# Side-chain chemistry at a nanobody interface with a NifB/NifX protein

The target is a NifB/NifX family molybdenum-iron cluster-binding protein from Cyanophyceae.

Target sequence: MKVAISCTGENLDAAIDPRFGRCAYFLLVDTETETSQAIANPGAKQPGGAGVQSATTVVQQGAQAVICGNLGPKAAQTLTAAGVKAYASNHATPREALEHLRQQKLSPLN

Starting nanobody, numbered sequentially rather than by an antibody scheme: QVQLVESGGGLVQAGGSLRLSCVVSGSTFSSAVMGWYRQAPGKQRELVAAISSEGFTFYVDSVKGRFTISKDNAKKTVYLQMNSLKPEDTADYFCNLKDLSPLGFDVWGQGTQVTVSS

In silico complex, binder last:
């Protein structure tokens, strides 16, 4: 499964960015191959519509799920329209959040 | 059992139009997220457009303004109107049904080929 995680840095041990639309990076994790790739979030610099643009970015990268701290209503609607589940995490790192996702312990945001 | 049957593919010149149809059987159509994906030779399958159970739509940037997804709940059919076609749109197009409930499932059609000649 391909998962996008809002992050302040470029690896699984950086801090989760609580912002979905304006996070610094998305970590794109393939849980089947156990690989990850960071991309800088183009939505971070948008004057408006950052949530919709960030949702579009992760969907176009093939994300099937999203982990973030907070998700605005228009971003949530965009992810839902594309068939992508979003999950809340209060954990410090993407590594911890992915483990809880695998255990079905994260609350859905959409 | 859920089945998805695509139709409407074919050969068309650049700038032309095609309308794809996907008929769904064996499921509750109105509660699902329906999508169109495409796969060009040697490339991974990618989302093109999707429509939620509530009718909200999503389009990837490369097709926005040219493609329109719609559905007819009575006919259990999802459509993709493709206008201003480009050679880059050449691919197998697949219909997809997702149920986002906790027991959710993901069903694919067999695909329909679209070829856009220059």
């Amino acid at each position: 499964m391909k998962v996008a995680i809002s992050c302040t840095g470029e690896n699984l041990d950086a801090a989760i960015d609580p912002r979905f639309g304006r996070c610094a990076y998305f970590l794109l994790v393939d849980t089947e191959t156990e690989t990850s790739q960071a991309i800088a979030n183009p939505g971070a610099k948008q004057p408006g519509g950052a949530g919709v643009q960030s949702a579009t970015t992760v969907v176009q990268q093939g994300a099937q799920a999203v982990i973030c701290g907070n998700l605005g209503p228009k971003a949530a609607q965009t992810l839902t329209a594309a068939g992508v589940k979003a999950y809340a995490s209060n954990h410090a790192t993407p590594r911890e959040a992915l483990e809880h996702l695998r255990q079905q312990k994260l609350s859905p945001l959409n | 059992q859920v089945q998805l049957v695509e139709s409407g593919g074919g050969l068309v010149q650049a700038g032309g139009s095609l309308r794809l149809s996907c008929v769904v059987s064996g499921s509750t159509f109105s509660s699902a997220v329906m999508g169109w994906y495409r796969q060009a030779p040697g490339k991974q399958r990618e989302l093109v457009a999707a429509i939620s159970s509530e009718g909200f739509t999503f389009y990837v940037d490369s097709v926005k303004g040219r493609f329109t997804i719609s559905k007819d709940n009575a006919k259990k059919t999802v459509y993709l109107q493709m206008n201003s076609l480009k050679p880059e749109d050449t691919a197998d197009y697949f219909c997809n049904l997702k149920d986002l409930s906790p027991l959710g499932f993901d069903v694919w059609g067999q695909g329909t080929q679209v070829t856009v000649s220059s």

All structures and effects described here are computed predictions, not measurements, and real binding may differ.

## CDR2 and CDR3 around target Ala82 and Gly83

With A50K, the binder is expected to bind far less tightly than the starting design, which remains the incumbent, or best design so far. Ala50 in CDR2 rests its methyl group against target Ala82. The lysine variant cannot be placed reliably on the target; a long, charged side chain probably lacks room at so close a contact.

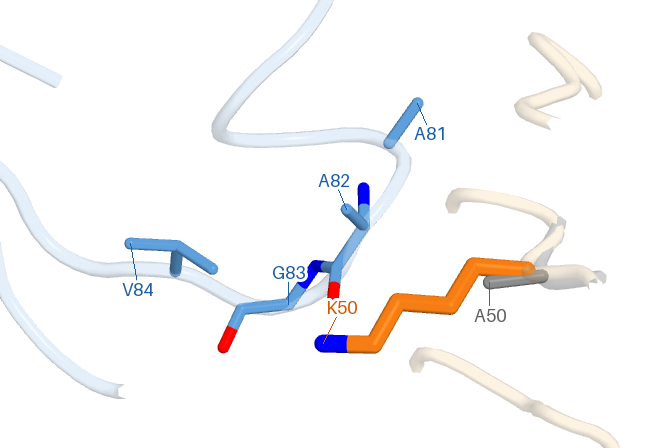
A50K laid onto the earlier pose near target Ala82 and Gly83, with the old side chain gray, the new one orange and target residues blue. Each close-up shows one of several predicted models, with close polar atoms joined by dashes; the text goes by what most predictions agree on, which may be fewer bonds.

The predicted effect of I51L with L100T on binding is strongly unfavorable. Binder Ile51 only grazes target Ala81, whereas Leu100 in CDR3 lies against target Gly83 and Lys85. Threonine may be too short and polar to cover that patch, but no dependable complex emerges, and the trial does not separate the substitutions.

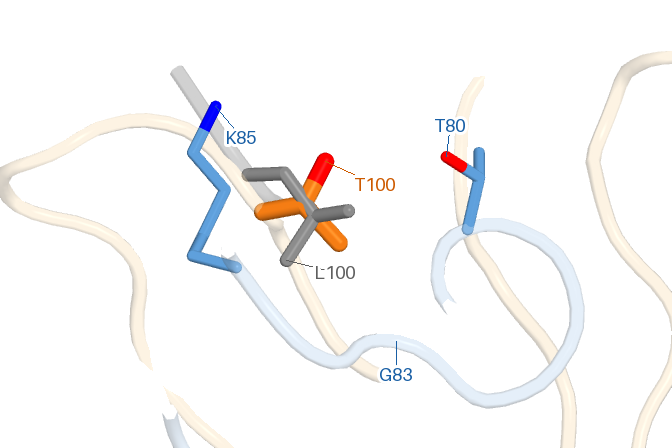
L100T beside target Thr80, Gly83 and Lys85.

Modeling suggests that, with L100Y alone, the binder loses much of its affinity. Again there is no trustworthy bound structure. Glycine has no side chain, so the target backbone at Gly83 is open to close approach, and leucine may fit there in a way that a long, rigid ring cannot.

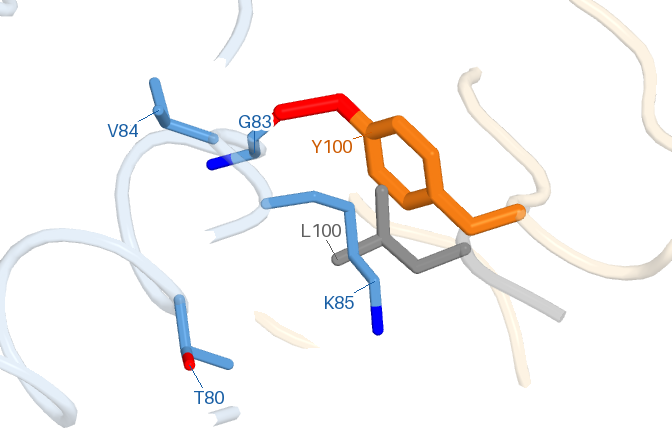
L100Y with target Thr80, Gly83, Val84 and Lys85.

## CDR2 along the target helices

With I51L and T57V, the binder is expected to bind less tightly. Both CDR2 positions skim target Ala81 before and after, so the contacts do not explain the loss. Even substitutions that preserve size can alter how a loop supports itself.

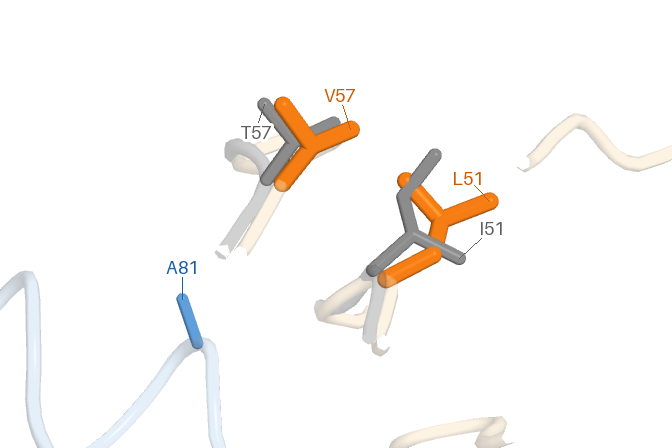
I51L and T57V near target Ala81.

The computed effect of T57Y on binding is unfavorable. Tyrosine, like the threonine it replaces, makes only glancing contact with target Ala81. The larger side chain adds no packing against the target, and the reason for the decline is unclear.

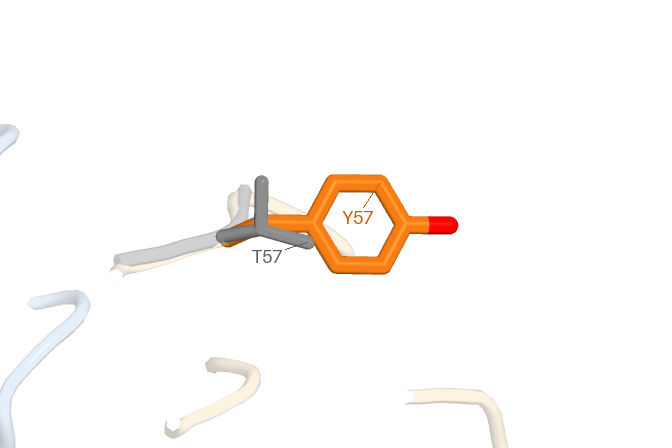
T57Y, with no target residue near enough to draw.

Modeling suggests that I51L with Y59L lowers affinity. Binder position 51 still brushes target Ala81. Binder Tyr59 has no stable partner on the target, while its replacement lightly touches target Gln60, and binder Asp61 gains a hydrogen bond to the same glutamine. An added hydrogen bond is thus no guarantee of improvement. Every variant containing I51L fares worse, but each carries another substitution, so its own cost is unknown.

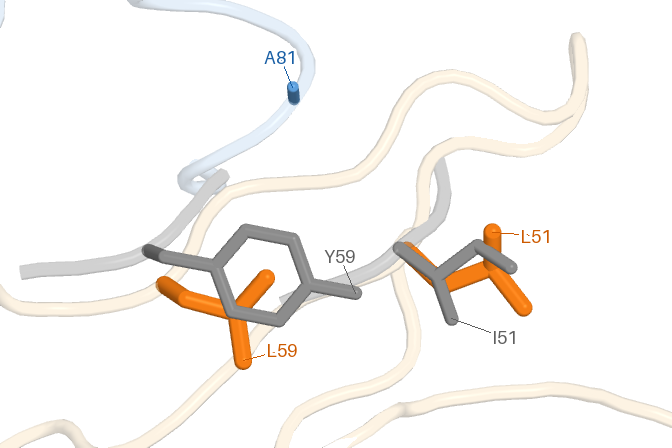
I51L and Y59L, shown with target Ala81.

With F58M and L100R, weaker binding is expected. Binder Phe58 spreads its ring across target Thr56, Val59, Thr78, Ala81 and Ala82, a methyl-rich surface formed by two helices. Methionine keeps most of this but misses Ala82. Meanwhile, binder Arg100 brings a positive charge close to target Lys85.

Elsewhere, binder Val33 gains contact with target Ala82 and binder Ser52 with target Thr80, but binder Asp61 loses its backbone hydrogen bond to target Gln60, and binder Lys98 leaves target Gly83. Charge repulsion and poorer coverage of the helices could both contribute.

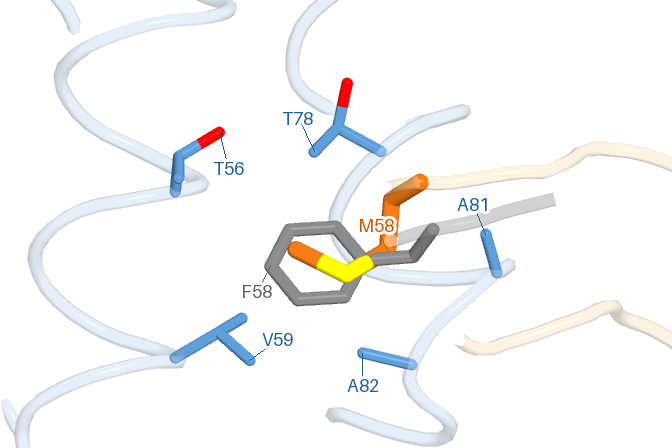
F58M against target Thr56, Val59, Thr78, Ala81 and Ala82.

The predicted effect of V33S with F58L is unfavorable. In CDR1, Val33 sits against target Gly83; serine instead hydrogen-bonds to the backbone of target Thr80 and contacts target Ala81. Binder Leu58 reaches only Thr56 and Thr78 of the target patch that phenylalanine covers. Binder Leu47 and Phe56 pick up target Val59 and Thr78, respectively, while the backbone hydrogen bond from binder Asp61 is lost again. These scattered gains apparently do not replace the original fit, although neither substitution is tested alone.

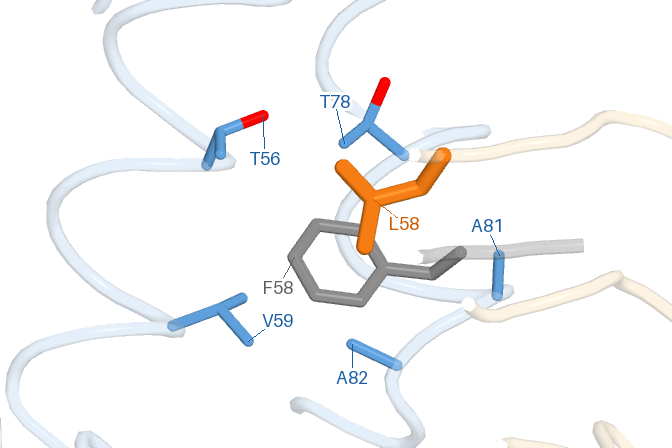
F58L facing target Thr56, Val59, Thr78, Ala81 and Ala82.

Modeling suggests a large loss of affinity upon A50Y and F56Y. In the incumbent, binder Ala50 meets target Ala82 and binder Phe56 meets target Gln77; the variant has no reliable binding orientation. As with lysine, crowding at position 50 is a plausible cause, since the change at position 56 adds only a hydroxyl.

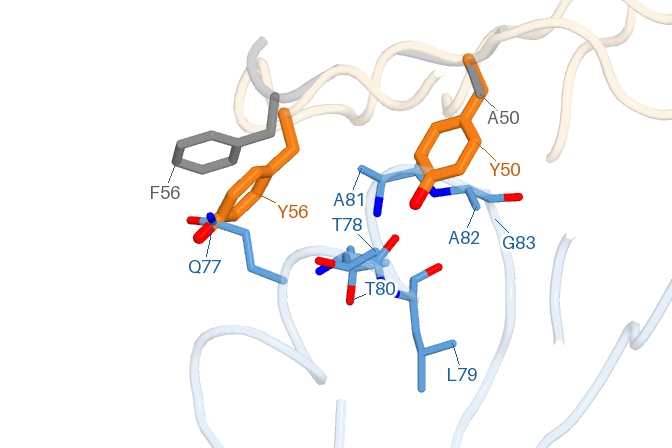
A50Y and F56Y laid onto the earlier pose, along target residues Gln77 to Gly83.

## CDR3 and the rim of the interface

With P102R, the binder is expected to bind more tightly, and this variant becomes the incumbent. Neither proline nor arginine holds a steady contact with the target. However, the neighboring binder residue, Leu103, now nestles against target Met1 and Tyr87. Proline restricts backbone geometry, so replacing it may let CDR3 bring that leucine to a hydrophobic patch.

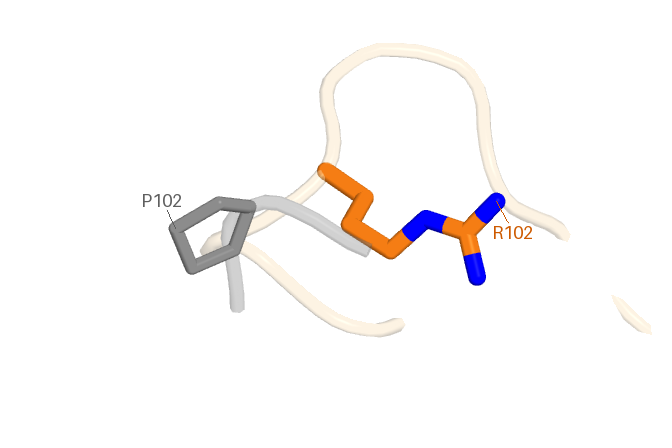
P102R, with no target residue within drawing distance.

The computed effect of S52D with D106E is favorable, and both join P102R in the incumbent. Binder Ser52 by now lies against target Thr80, and aspartate extends that contact to target Ala81. Binder Asp106 has no lasting target contact, while the longer glutamate just reaches target Gln64. Neither new side chain shows a salt bridge to the target. The added contact may help, but the credit cannot be divided.

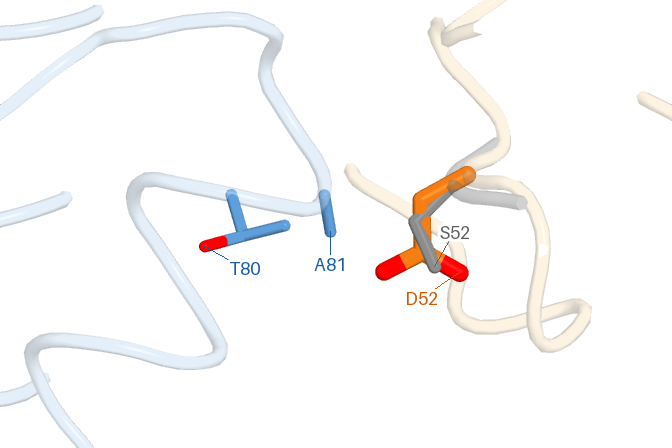
S52D next to target Thr80 and Ala81.

Modeling suggests that V33I with L100Q sharply reduces affinity. Binder Ile33 retains valine's contact with target Gly83. In this incumbent, binder Leu100 covers target Thr80, Gly83 and Lys85 and makes a backbone hydrogen bond to Lys85; glutamine keeps only the packing against Lys85. The contacts point toward the polar replacement at position 100, though a cost from V33I cannot be excluded.

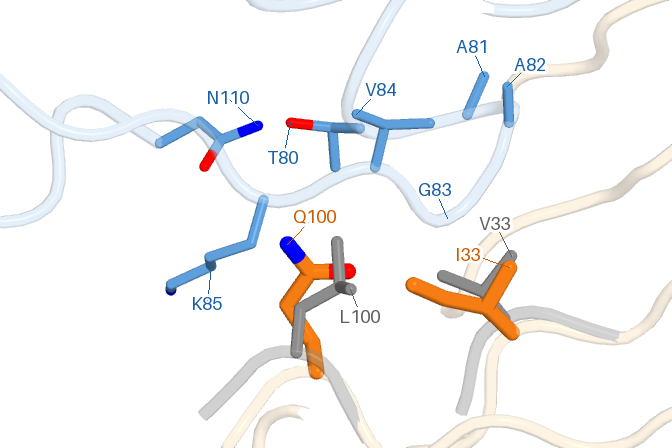
L100Q and V33I around target Thr80, Gly83 and Lys85.

With T28G and F105Y, tighter binding is expected, and both are carried forward in the new incumbent. Neither position 28 in CDR1 nor position 105 in CDR3 engages the target consistently, before or after. An effect on loop shape is possible, but the contacts offer no explanation, and either substitution could be responsible.

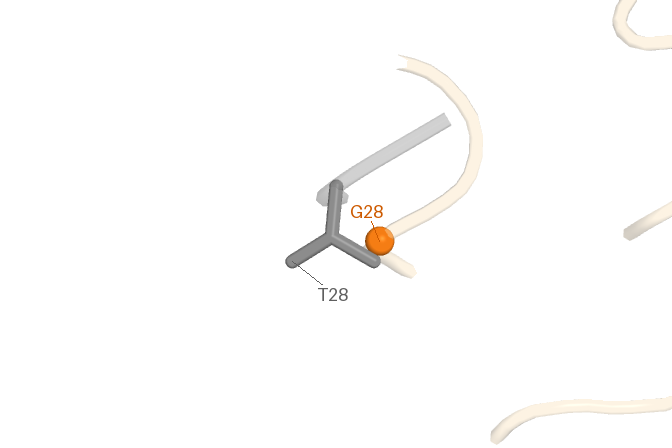
T28G, with no target residue close enough to appear.

## Side chains facing target Gln77 to Tyr87

The predicted effect of A50S on binding is roughly neutral, so the incumbent keeps alanine. Serine exchanges the contact with target Ala82 for a hydrogen bond to the backbone of target Ala81, and binder Asp61 gains a hydrogen bond to target Gln60. Set beside the lysine and tyrosine variants, this suggests that position 50 needs to be small more than it needs to be nonpolar.

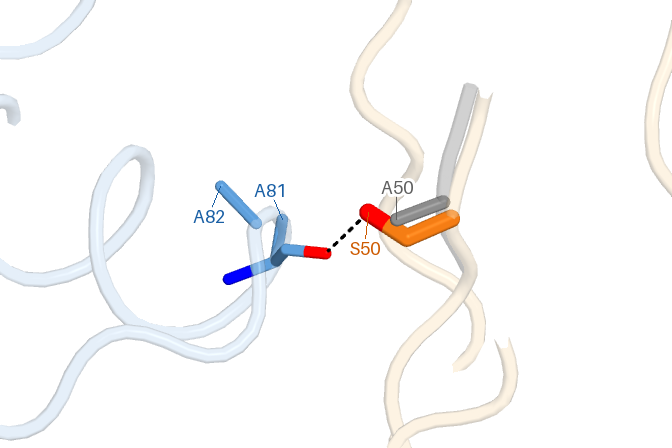
A50S beside target Ala81 and Ala82.

Modeling suggests that L100S costs the binder much of its affinity. Where leucine spans target Thr80, Gly83 and Lys85, serine scarcely reaches Lys85, and binder Asp52 also loses target Thr80. This single substitution complements L100Y: both a small polar side chain and a large aromatic one do poorly, so leucine's shape and nonpolar character probably matter together.

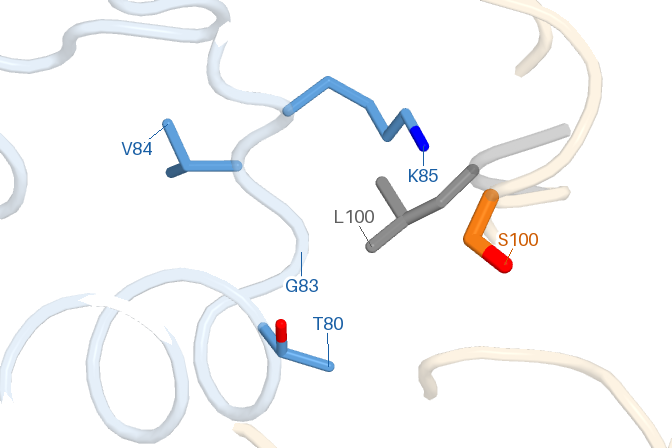
L100S with target Thr80, Gly83, Val84 and Lys85.

With V33L and L103W, the binder is expected to bind far less tightly. Binder Leu103 occupies a patch made of the target's Met1, Tyr87 and Leu101. Tryptophan lies instead on target Gly83, Val84 and Lys85, while binder position 33 moves from target Gly83 to Ala81.

The changes spread further. Binder Ala50 loses target Ala82, and binder Asp52 loses target Thr80 and Ala81. Binder Gln44 gains a hydrogen bond to target Lys2, and binder Leu47 and Phe56 meet target Ala82 and Ala81, respectively. One or both of the larger side chains apparently push the nanobody into a less suitable position.

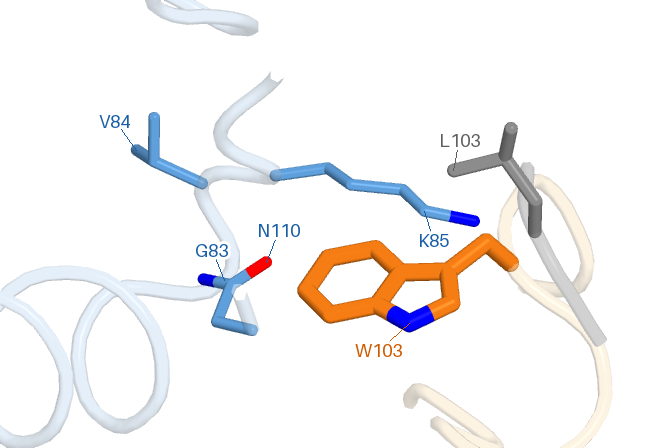
L103W near target Gly83, Val84 and Lys85, with the old binder laid onto the new pose.

The computed effect of D52K with L103W is strongly unfavorable, and no reliable complex is available to inspect. Lysine reverses the charge and lengthens the side chain facing target Thr80 and Ala81, while tryptophan again replaces the leucine lying on target Met1, Tyr87 and Leu101. The large loss in both trials with L103W suggests that the ring is too bulky there, but neither trial isolates it.

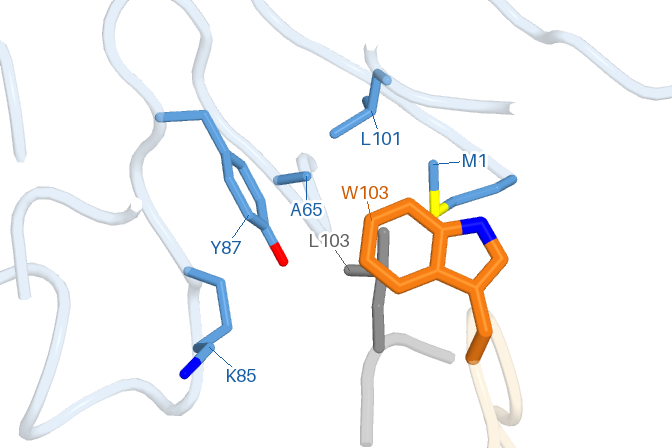
L103W among target Met1, Ala65, Lys85, Tyr87 and Leu101.

Modeling suggests that, with F56Y, the binder retains about the same affinity, and the incumbent is unchanged. Either ring rests on target Gln77, so the hydroxyl seems to matter little. This tolerance strengthens the inference that A50Y drives the loss when the two are combined.

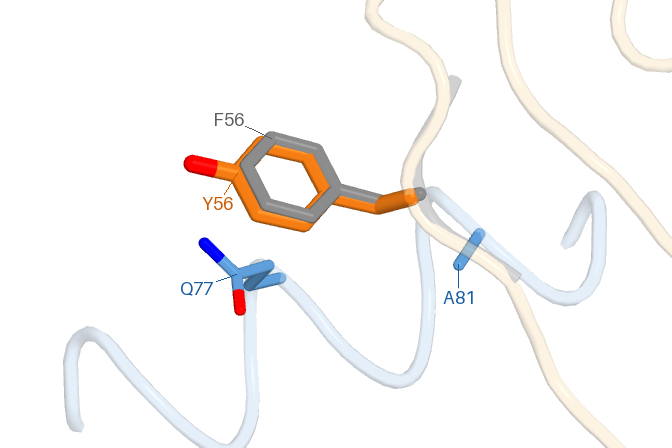
F56Y alongside target Gln77 and Ala81.

## The interface as a whole

The best design carries T28G, S52D, P102R, F105Y and D106E. It is predicted to bind far better than the starting nanobody, and its interface is modeled with confidence.

Final sequence: QVQLVESGGGLVQAGGSLRLSCVVSGSGFSSAVMGWYRQAPGKQRELVAAIDSEGFTFYVDSVKGRFTISKDNAKKTVYLQMNSLKPEDTADYFCNLKDLSRLGYEVWGQGTQVTVSS

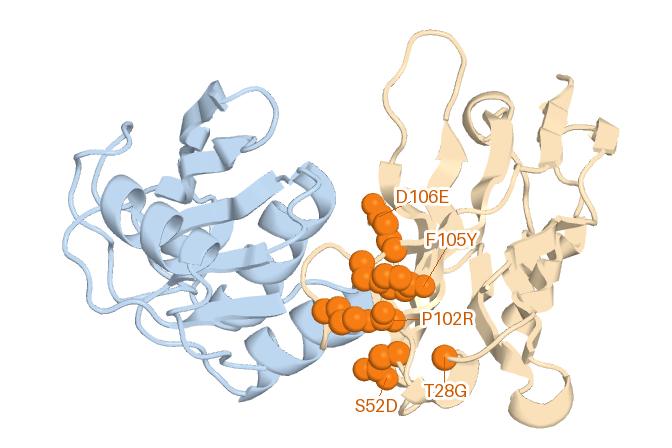
The final complex, with the target pale blue, the binder pale orange and side chains that differ from the start as orange spheres.

The predictions favor a binder that fits closely over the target's helices and the turn at Gly83, mostly through packing. In CDR2, they favor the broad ring of Phe58 across both helices, a small alanine or serine at position 50, and phenylalanine or tyrosine at position 56 against target Gln77. Binder Val33 and Lys98 cover target Gly83, while binder Val60 and Asp61 hold target Gln60 through packing and a backbone hydrogen bond. Binder Asp52 against target Thr80 and Ala81 is favored in company with D106E.

In CDR3, the clearest preference is for Leu100 over target Thr80, Gly83 and Lys85. Binder Leu103 adds a hydrophobic contact with the target's Met1, Tyr87 and Leu101, and arginine is preferred to proline at binder position 102. The pair T28G and F105Y is also favored, despite having no steady target contact.

The predictions argue against bulk at binder position 50, tyrosine at 57, and every replacement tried for Leu100, including a positive charge beside target Lys85. Less firmly, because the evidence comes from paired substitutions, they also disfavor removing the ring at 58, replacing Val33 or Ile51, and enlarging Leu103 to tryptophan.